# Designing a minibinder against Moraxella nonliquefaciens pilin

The target is pilin from Moraxella nonliquefaciens.

Target sequence: VSEAFTLADGLKTSISTNRQNGRCFAEGKDTATDGIDKITGKYGTAEIVQGGTTNTADSLVCGIHYKFGTTGVSDKLIGKTITLKADEVAGKLVLEKIDTNDTTVENKYLPSAFKKASS

Starting binder: PSEKEIVEELRALIEFLEEIKEKIANGEVDEEEKQMIQMIRFILRPYFEGMKNYSPKIQKEVERFEKVDKKIEKLLASQ

The two are predicted to dock like this:
């Protein structure tokens, strides 16, 4: 429950179009804060990620990057990643690379809600 | 984004989750799909929660998400 609220702060910045801080991370910081912007769940870790130019709302890109771990994780998903951009224009999550963060989960496993470009 | 656009996107995500709920109930998901579903839920909870206070219409959709997410959790725990 608390993990959900922590990640919500990072995603609010993109969705609410509040650009005064120029940052995606909690408290206007330059990097993700463990336990706040970087939260581990049962199968992996979700992290707020930032691209574009900081302090410039028009070029700032915020999103979430999930990396599967190893313990209890299927061998087809171990270490695989998913990167979703919080698209401020449409207010939705889209599969898109952010800076060096990309999606390595095989396409056949990707949920249809996020396969926008291939549909 | 406008309130209308946000509501429509949330409804689309909820509909997707309803389809997943039915697949789980019918025993139609394998282990990889279950782990992807858990990842999806892990990401969507903060996404929906972050929107909760935008408007009464959006709050209504967040409450709908919470109900379907709870049902999915219950189904997965029973398997």
């Amino acid at each position: 429950v608390s993990e959900a609220f922590t990640l919500a702060d990072g995603l609010k910045t993109s969705i609410s179009t509040n650009r005064q801080n120029g940052r995606c991370f909690a408290e206007g910081k330059d990097t993700a804060t463990d336990g706040i912007d970087k939260i581990t769940g049962k199968y992996g870790t979700a992290e707020i990620v930032q691209g574009g130019t900081t302090n410039t709302a028009d070029s700032l890109v915020c999103g979430i990057h999930y990396k599967f771990g190893t313990t209890g994780v299927s061998d087809k998903l171990i270490g695989k990643t998913i990167t979703l951009k919080a698209d401020e224009v449409a207010g939705k999550l889209v599969l898109e690379k952010i800076d060096t963060n990309d999606t390595t989960v095989e396409n056949k496993y990707l949920p249809s809600a996020f396969k926008k470009a291939s549909s | 984004p406008s309130e209308k656009e946000i509501v429509e996107e949330l409804r689309a995500l909820i509909e997707f989750l309803e389809e997943i709920k039915e697949k789980i109930a019918n025993g139609e998901v394998d282990e990889e799909e279950k782990q992807m579903i858990q990842m999806i839920r892990f990401i969507l909870r903060p996404y929906f929660e972050g929107m909760k206070n935008y408007s009464p219409k959006i709050q209504k959709e967040v409450e709908r998400f919470e109900k379907v997410d709870k049902k999915i959790e219950k189904l997965l725990a029973s398997q």

All structures and binding outcomes here are computed predictions rather than measurements.

## Helix 1 and the far end of helix 2

The first variant is Glu5Gln/Glu9Lys, in binder helix 1, where Glu5 grazes target Val89 and Glu9 rests against target Lys92. It comes out far behind the starting design in the prediction. Gln5 makes no lasting contact, and Lys9 puts a positive charge beside target Lys92. Repulsion is a plausible cause, though neither mutation is isolated.

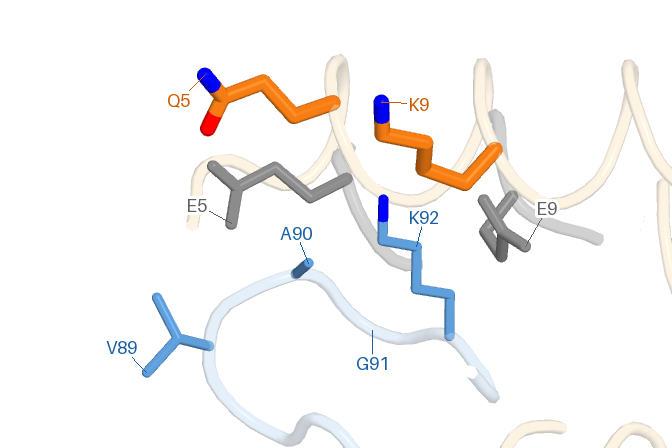
Glu5Gln/Glu9Lys near target Val89 to Lys92, with old side chains gray, new ones orange and target residues blue. Each close-up shows one of several predicted models, with close polar atoms joined by dashes; the description keeps to bonds found in a majority of the models.

Pro46Val/Glu49Gln changes helix 2, where Pro46 touches target Leu7 and Ala8, and Glu49 touches target Phe5. This variant is much less likely to bind, by the model. It has no reliable placement on pilin, so contacts cannot explain the loss.

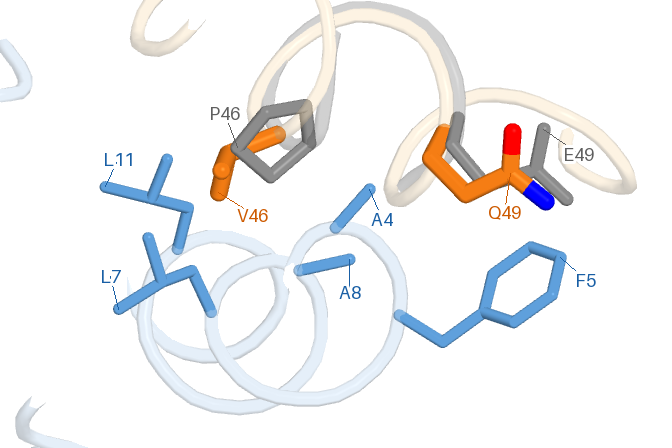
Pro46Val/Glu49Gln laid onto the earlier pose, beside target Phe5, Leu7 and Ala8.

Pro1Val/Leu13Gly alters the binder's first residue, which meets target Ala90 and Gly91, and a helix 1 leucine that skims target Ala113 and Phe114. The pair is computed to be unfavorable. Val1 spreads along target Glu88 to Gly91, while Gly13 holds no contact. Glycine may also destabilize the helix.

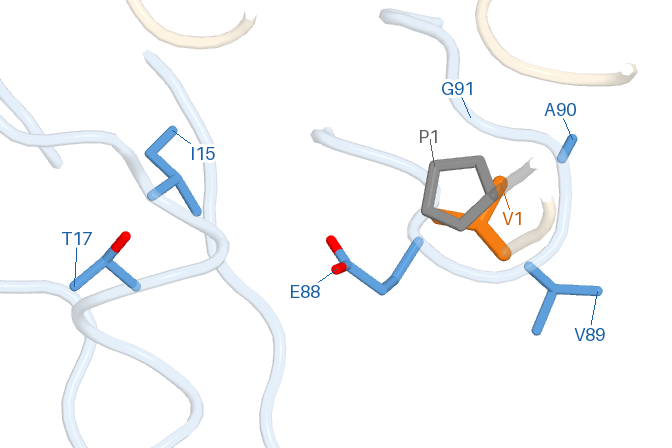
Pro1Val beside target Glu88 to Gly91.

## Along the face of helix 2

Glu32Leu/Ile43Phe replaces a glutamate that hydrogen-bonds to target Ser74 and an isoleucine seated against target Ile64 and Leu84. The result is a far poorer predicted binder, with no dependable pose. Leucine's side chain cannot form that hydrogen bond, and phenylalanine may crowd the target's strands.

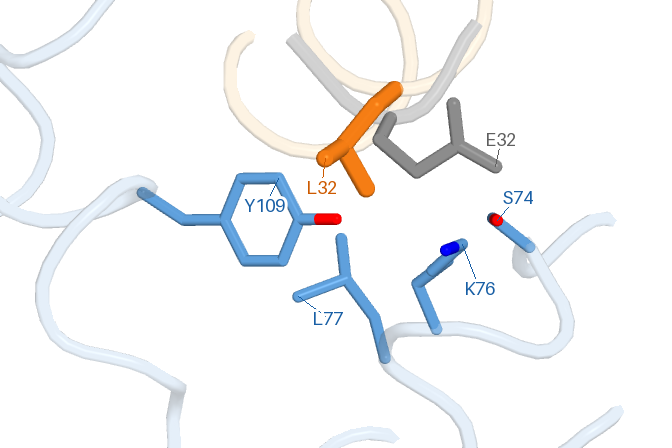
Glu32Leu with target Ser74, Lys76, Leu77 and Tyr109.

In Gln38Leu/Met39Leu, the original glutamine lies against target Tyr43, and the methionine among target Tyr66, Phe68 and Ile82. The variant comes out far behind in the prediction, and its position is uncertain. Branched leucines may fit less well than these longer, flexible side chains.

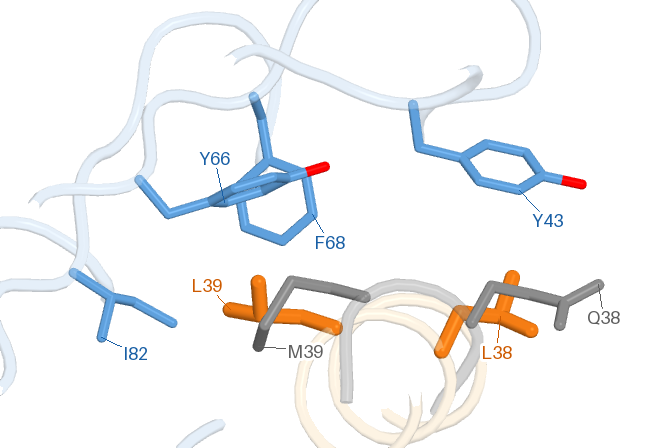
Gln38Leu/Met39Leu with target Tyr43, Tyr66, Phe68 and Ile82.

Glu32Gln removes the charge from the residue that bonds to target Ser74 and touches target Lys76 and Tyr109. The modelled interface deteriorates. Gln32 keeps all those contacts, which suggests that the negative charge itself helps, probably by attracting target Lys76.

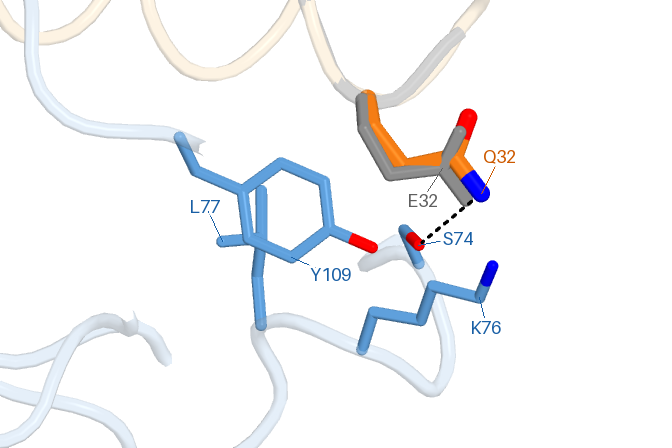
Glu32Gln beside target Ser74, Lys76 and Tyr109.

Gln38Asn shortens the side chain lying on target Tyr43 by one carbon. It is computed to be unfavorable. Asn38 hardly reaches the ring, and binder Gln35 loses touch with it too, so length appears to matter here.

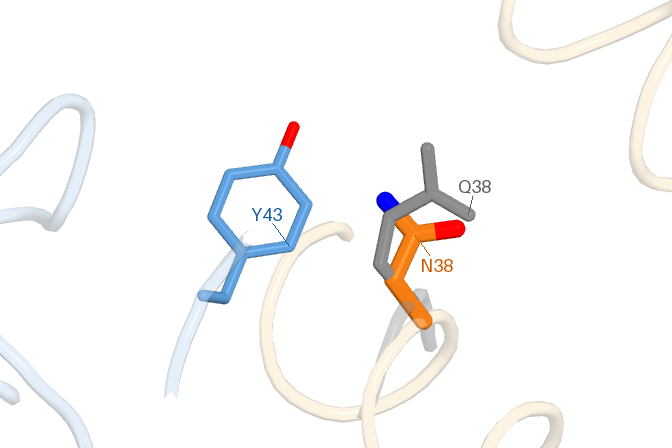
Gln38Asn next to target Tyr43.

Pro46Glu puts an acid where proline meets target Leu7 and Ala8. This is a poorer predicted binder. Glu46 finds no stable partner and the binder shifts, losing contacts with target Ile15 and Tyr43 at Met51 and Gln35, respectively. A charged group probably suits this nonpolar patch less than proline's compact ring does.

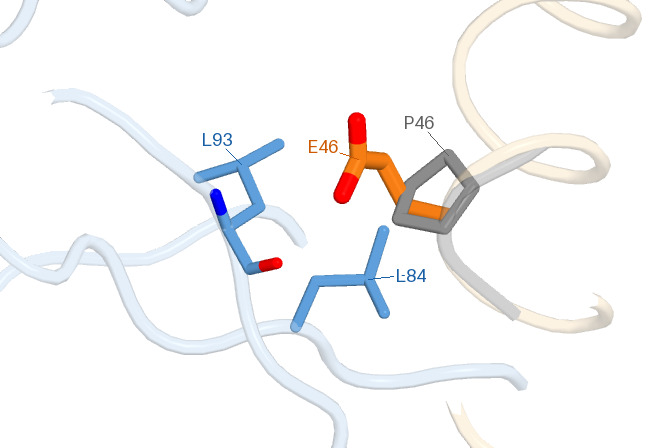
Pro46Glu, with the old binder laid onto the new pose and target Leu84 and Leu93 drawn.

## Helix 1 and the binder's aromatic residues

Glu9Gln swaps acid for amide at the helix 1 position against target Lys92. It comes out ahead in the prediction and becomes the best design so far, so subsequent variants carry it. Gln9 still touches Lys92 and adds hydrogen bonds to the backbone of target Leu93 and Ala113. Binder Leu13 settles onto target Pro111, Ala113 and Phe114, although Phe16 leaves target Ala113 and Met51 leaves target Ile15. The likely advantage is that an amide, unlike a carboxylate, can donate hydrogen bonds to backbone carbonyls.

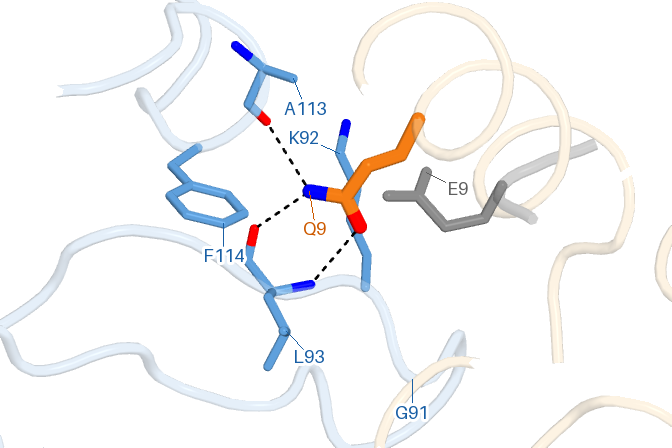
Glu9Gln among target Lys92, Leu93, Ala113 and Phe114.

Phe16Leu replaces the helix 1 ring resting on target Pro111. The variant is less likely to bind, by the model, than the best design so far. Leu16 touches target Pro111 and Ala113, but binder Gln9 loses its backbone bonds and Leu13 parts from target Pro111. The ring may help position the helix for those neighboring contacts.

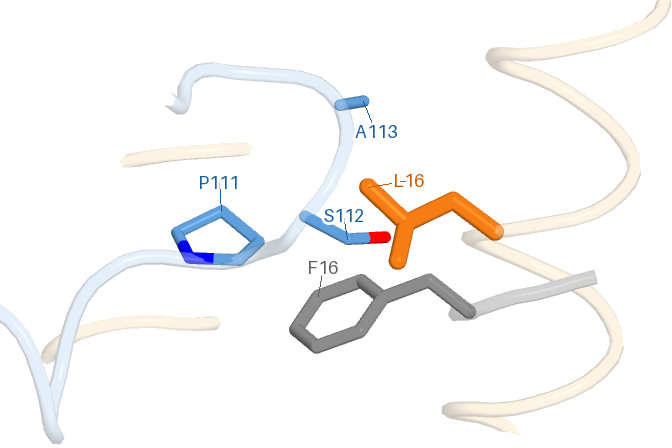
Phe16Leu with target Pro111, Ser112 and Ala113.

Phe42Met changes the helix 2 residue covering target Ile39, Gly41, Ala46 and Tyr66. The modelled interface deteriorates sharply. Met42 keeps those partners and adds target Thr40, but the binder moves, and Gln9 loses its bond to target Ala113. A flat, rigid ring probably seats the helix better than a flexible chain.

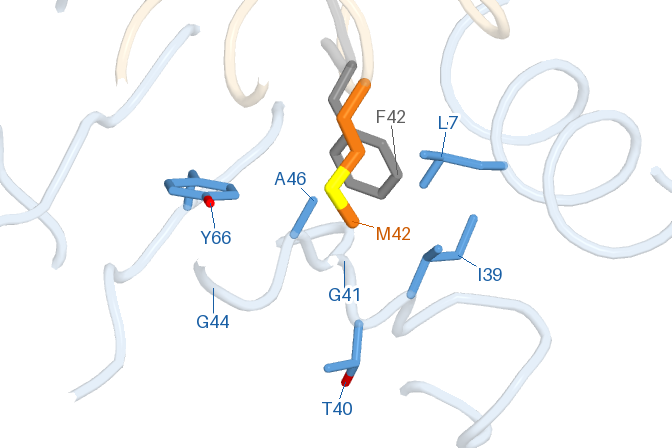
Phe42Met over target Ile39, Thr40, Gly41, Ala46 and Tyr66.

Phe16Lys/Gln35Arg replaces the ring on target Pro111 and a helix 2 glutamine that hydrogen-bonds to the backbone of target Gly72 and Ser74. The pair is computed to be strongly unfavorable, and no trustworthy complex emerges. Lysine may be a poor partner for proline, or arginine too long for the loop.

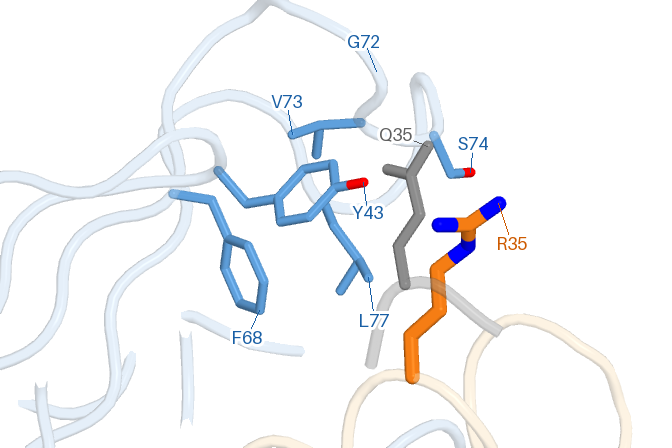
Gln35Arg near target Tyr43, Gly72, Val73 and Ser74.

Gln35Val/Pro46Val changes that same glutamine and the proline, which in the best design so far touches target Gly10. It comes out far behind in the prediction, without a settled pose. Valine cannot reproduce glutamine's hydrogen bonds and is a weak helix former, and either could contribute.

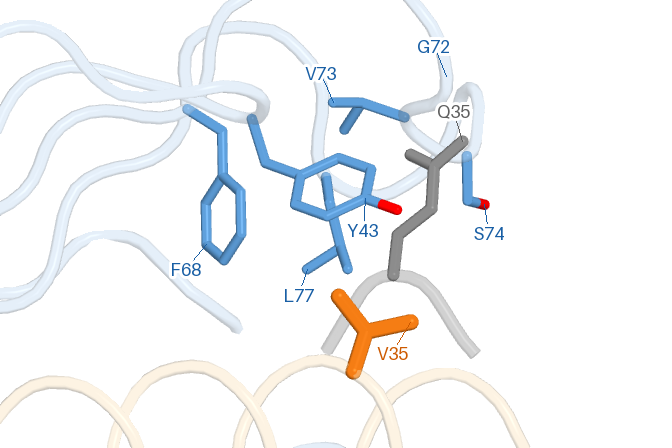
Gln35Val with target Tyr43 and Gly72 to Ser74.

Pro1Gln/Tyr47Leu alters a proline that now only brushes target Val89 and Ala90, and a helix 2 tyrosine that bonds to the backbone of target Gly91 and lies against target Leu93. This is a much poorer predicted binder. Gln1 has no steady partner, Leu47 just grazes target Ala8, and the binder shifts, gaining contacts with target Lys12. Losing tyrosine's reach and hydroxyl seems the likelier cause, though it is not tested alone.

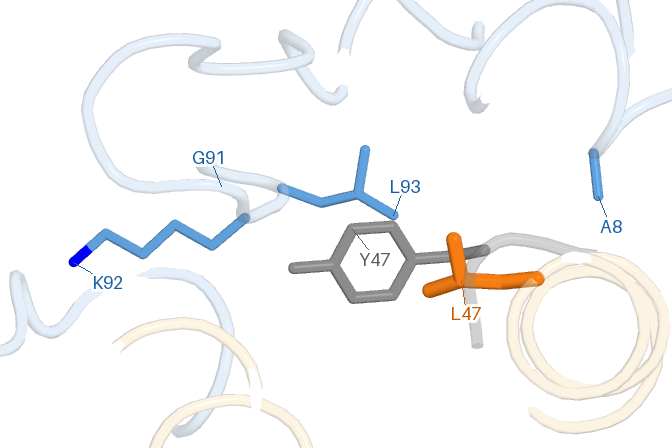
Tyr47Leu with target Ala8, Gly91, Lys92 and Leu93.

Phe16Leu/Glu32Leu replaces both the ring on target Pro111 and the acid bonded to target Ser74. The modelled interface deteriorates greatly. Leu32 stays against target Lys76, Leu77 and Tyr109 without the hydrogen bond, and binder Gln9 again loses its backbone bonds. The drop exceeds that of Phe16Leu alone, supporting a role for glutamate at position 32.

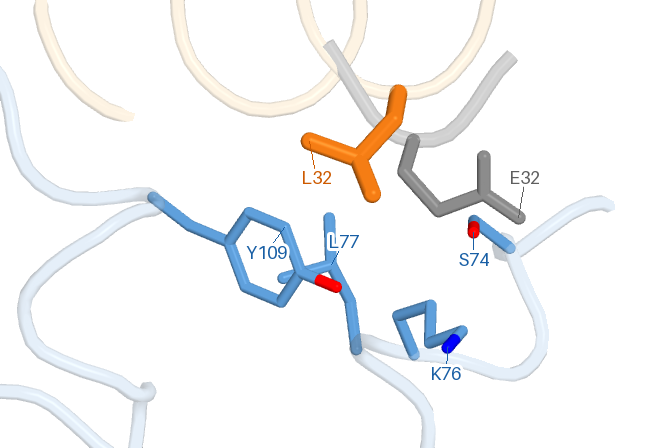
Glu32Leu beside target Ser74, Lys76, Leu77 and Tyr109.

## The hydrophobic center and its rim

Phe16Tyr/Ile43Trp enlarges the ring on target Pro111 and the isoleucine against target Ile64, Tyr66 and Leu84. The variant is far less likely to bind, by the model. Tyr16 keeps its contact, while Trp43 trades target Leu84 for Ala46, and Gln9 loses its bond to target Ala113. Tryptophan may be too bulky, though the added hydroxyl at position 16 could also matter.

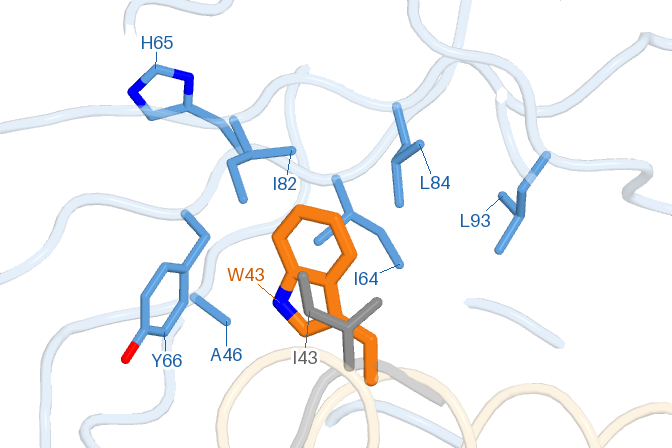
Ile43Trp among target Ala46, Ile64, Tyr66 and Leu84.

Met36Ile/Gln38Glu changes a helix 2 methionine touching target Phe68, Leu77, Val105 and Tyr109, and the glutamine on target Tyr43. It is a better predicted binder, and both mutations join Glu9Gln in the best design so far. Ile36 keeps those partners except Val105, Glu38 stays on target Tyr43, and binder Ile6 gains contact with target Lys92. Isoleucine may fill the patch with less flexibility, while glutamate preserves glutamine's length, but the contacts do not reveal which mutation helps.

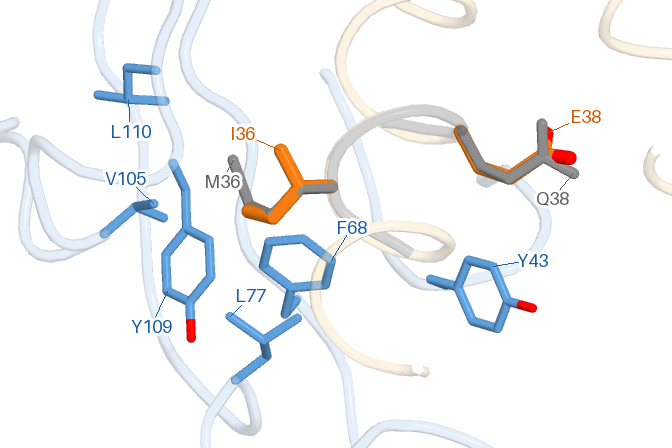
Met36Ile/Gln38Glu with target Tyr43, Phe68, Leu77, Val105 and Tyr109.

Met39Ala/Phe42Ile shrinks the methionine on target Tyr66, Phe68 and Ile82, and the ring spanning target Ile39 to Gly41, Ala46 and Tyr66. The pair is computed to be unfavorable. Ala39 no longer reaches target Ile82, and Ile42 retains only target Gly41. The smaller side chains probably leave this surface underfilled.

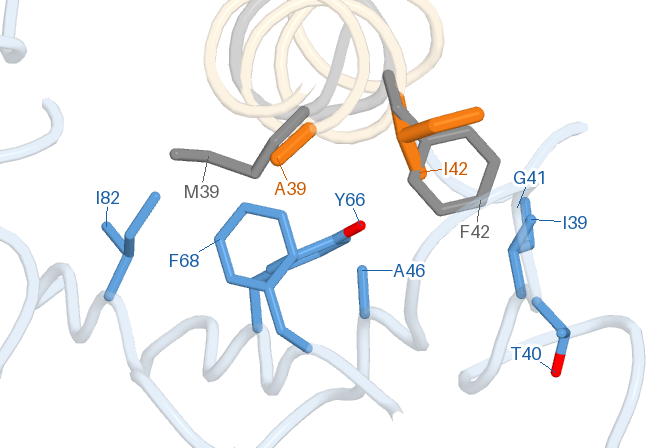
Met39Ala/Phe42Ile with target Gly41, Tyr66, Phe68 and Ile82.

Pro1Leu/Ile40Leu changes the proline skimming target Val89 to Gly91 and a helix 2 isoleucine on target Pro111. It comes out behind in the prediction. Leu1 forms a backbone hydrogen bond with target Val89 and Leu40 adds target Phe114, but binder Ile6 loses target Lys92 and Ile43 loses target Leu84. Those losses may outweigh the gains.

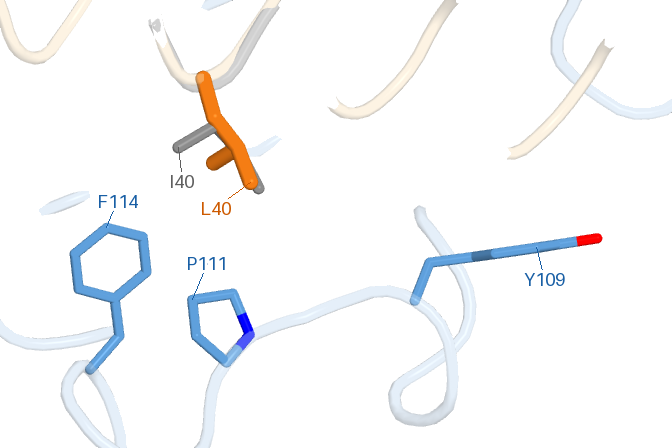
Ile40Leu near target Tyr109, Pro111 and Phe114.

## The whole interface

The best design overall is Glu9Gln/Met36Ile/Gln38Glu, a far better predicted binder than the start, with a confidently modelled interface.

Final sequence: PSEKEIVEQLRALIEFLEEIKEKIANGEVDEEEKQIIEMIRFILRPYFEGMKNYSPKIQKEVERFEKVDKKIEKLLASQ

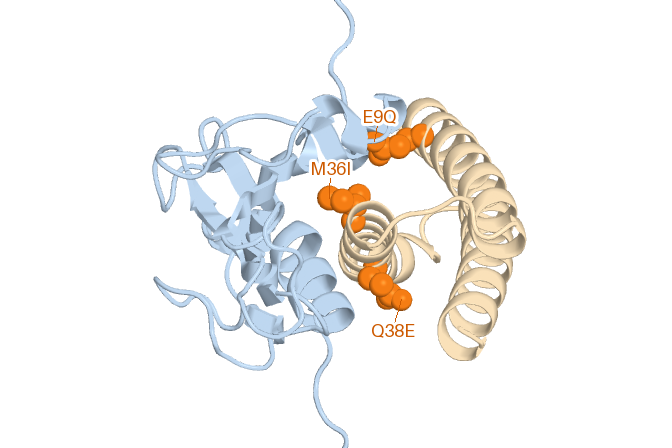
The final complex, with the target pale blue, the binder pale orange and the side chains of Glu9Gln/Met36Ile/Gln38Glu as orange spheres.

The predictions favor a hydrophobic helix 2 face closely fitted to pilin's strands and adjoining residues. It has isoleucine at 36, 40 and 43, a long, flexible methionine at 39 and a flat aromatic ring at 42. Compact Pro46 meets the target helix, and Tyr47 combines nonpolar contact with a hydrogen bond to target Gly91. On helix 1, Leu13 and Phe16 cover the area around target Pro111. Of these positions, only 16, 42 and 46 are tested by single mutations.

Around that center, the model favors glutamines at 9 and 35 that bond to target backbone, an acid at 32 beside target Ser74 and Lys76, and a side chain at 38 long enough to reach target Tyr43.

The predictions argue against positive charge beside target Lys92, an acid at binder position 46, large aromatics at 43, and loss of the rings at 16, 42 or 47, although several of these warnings rest on paired mutations. They also caution against gaining a local contact at the cost of moving the binder or breaking its hydrogen bonds to the target's backbone.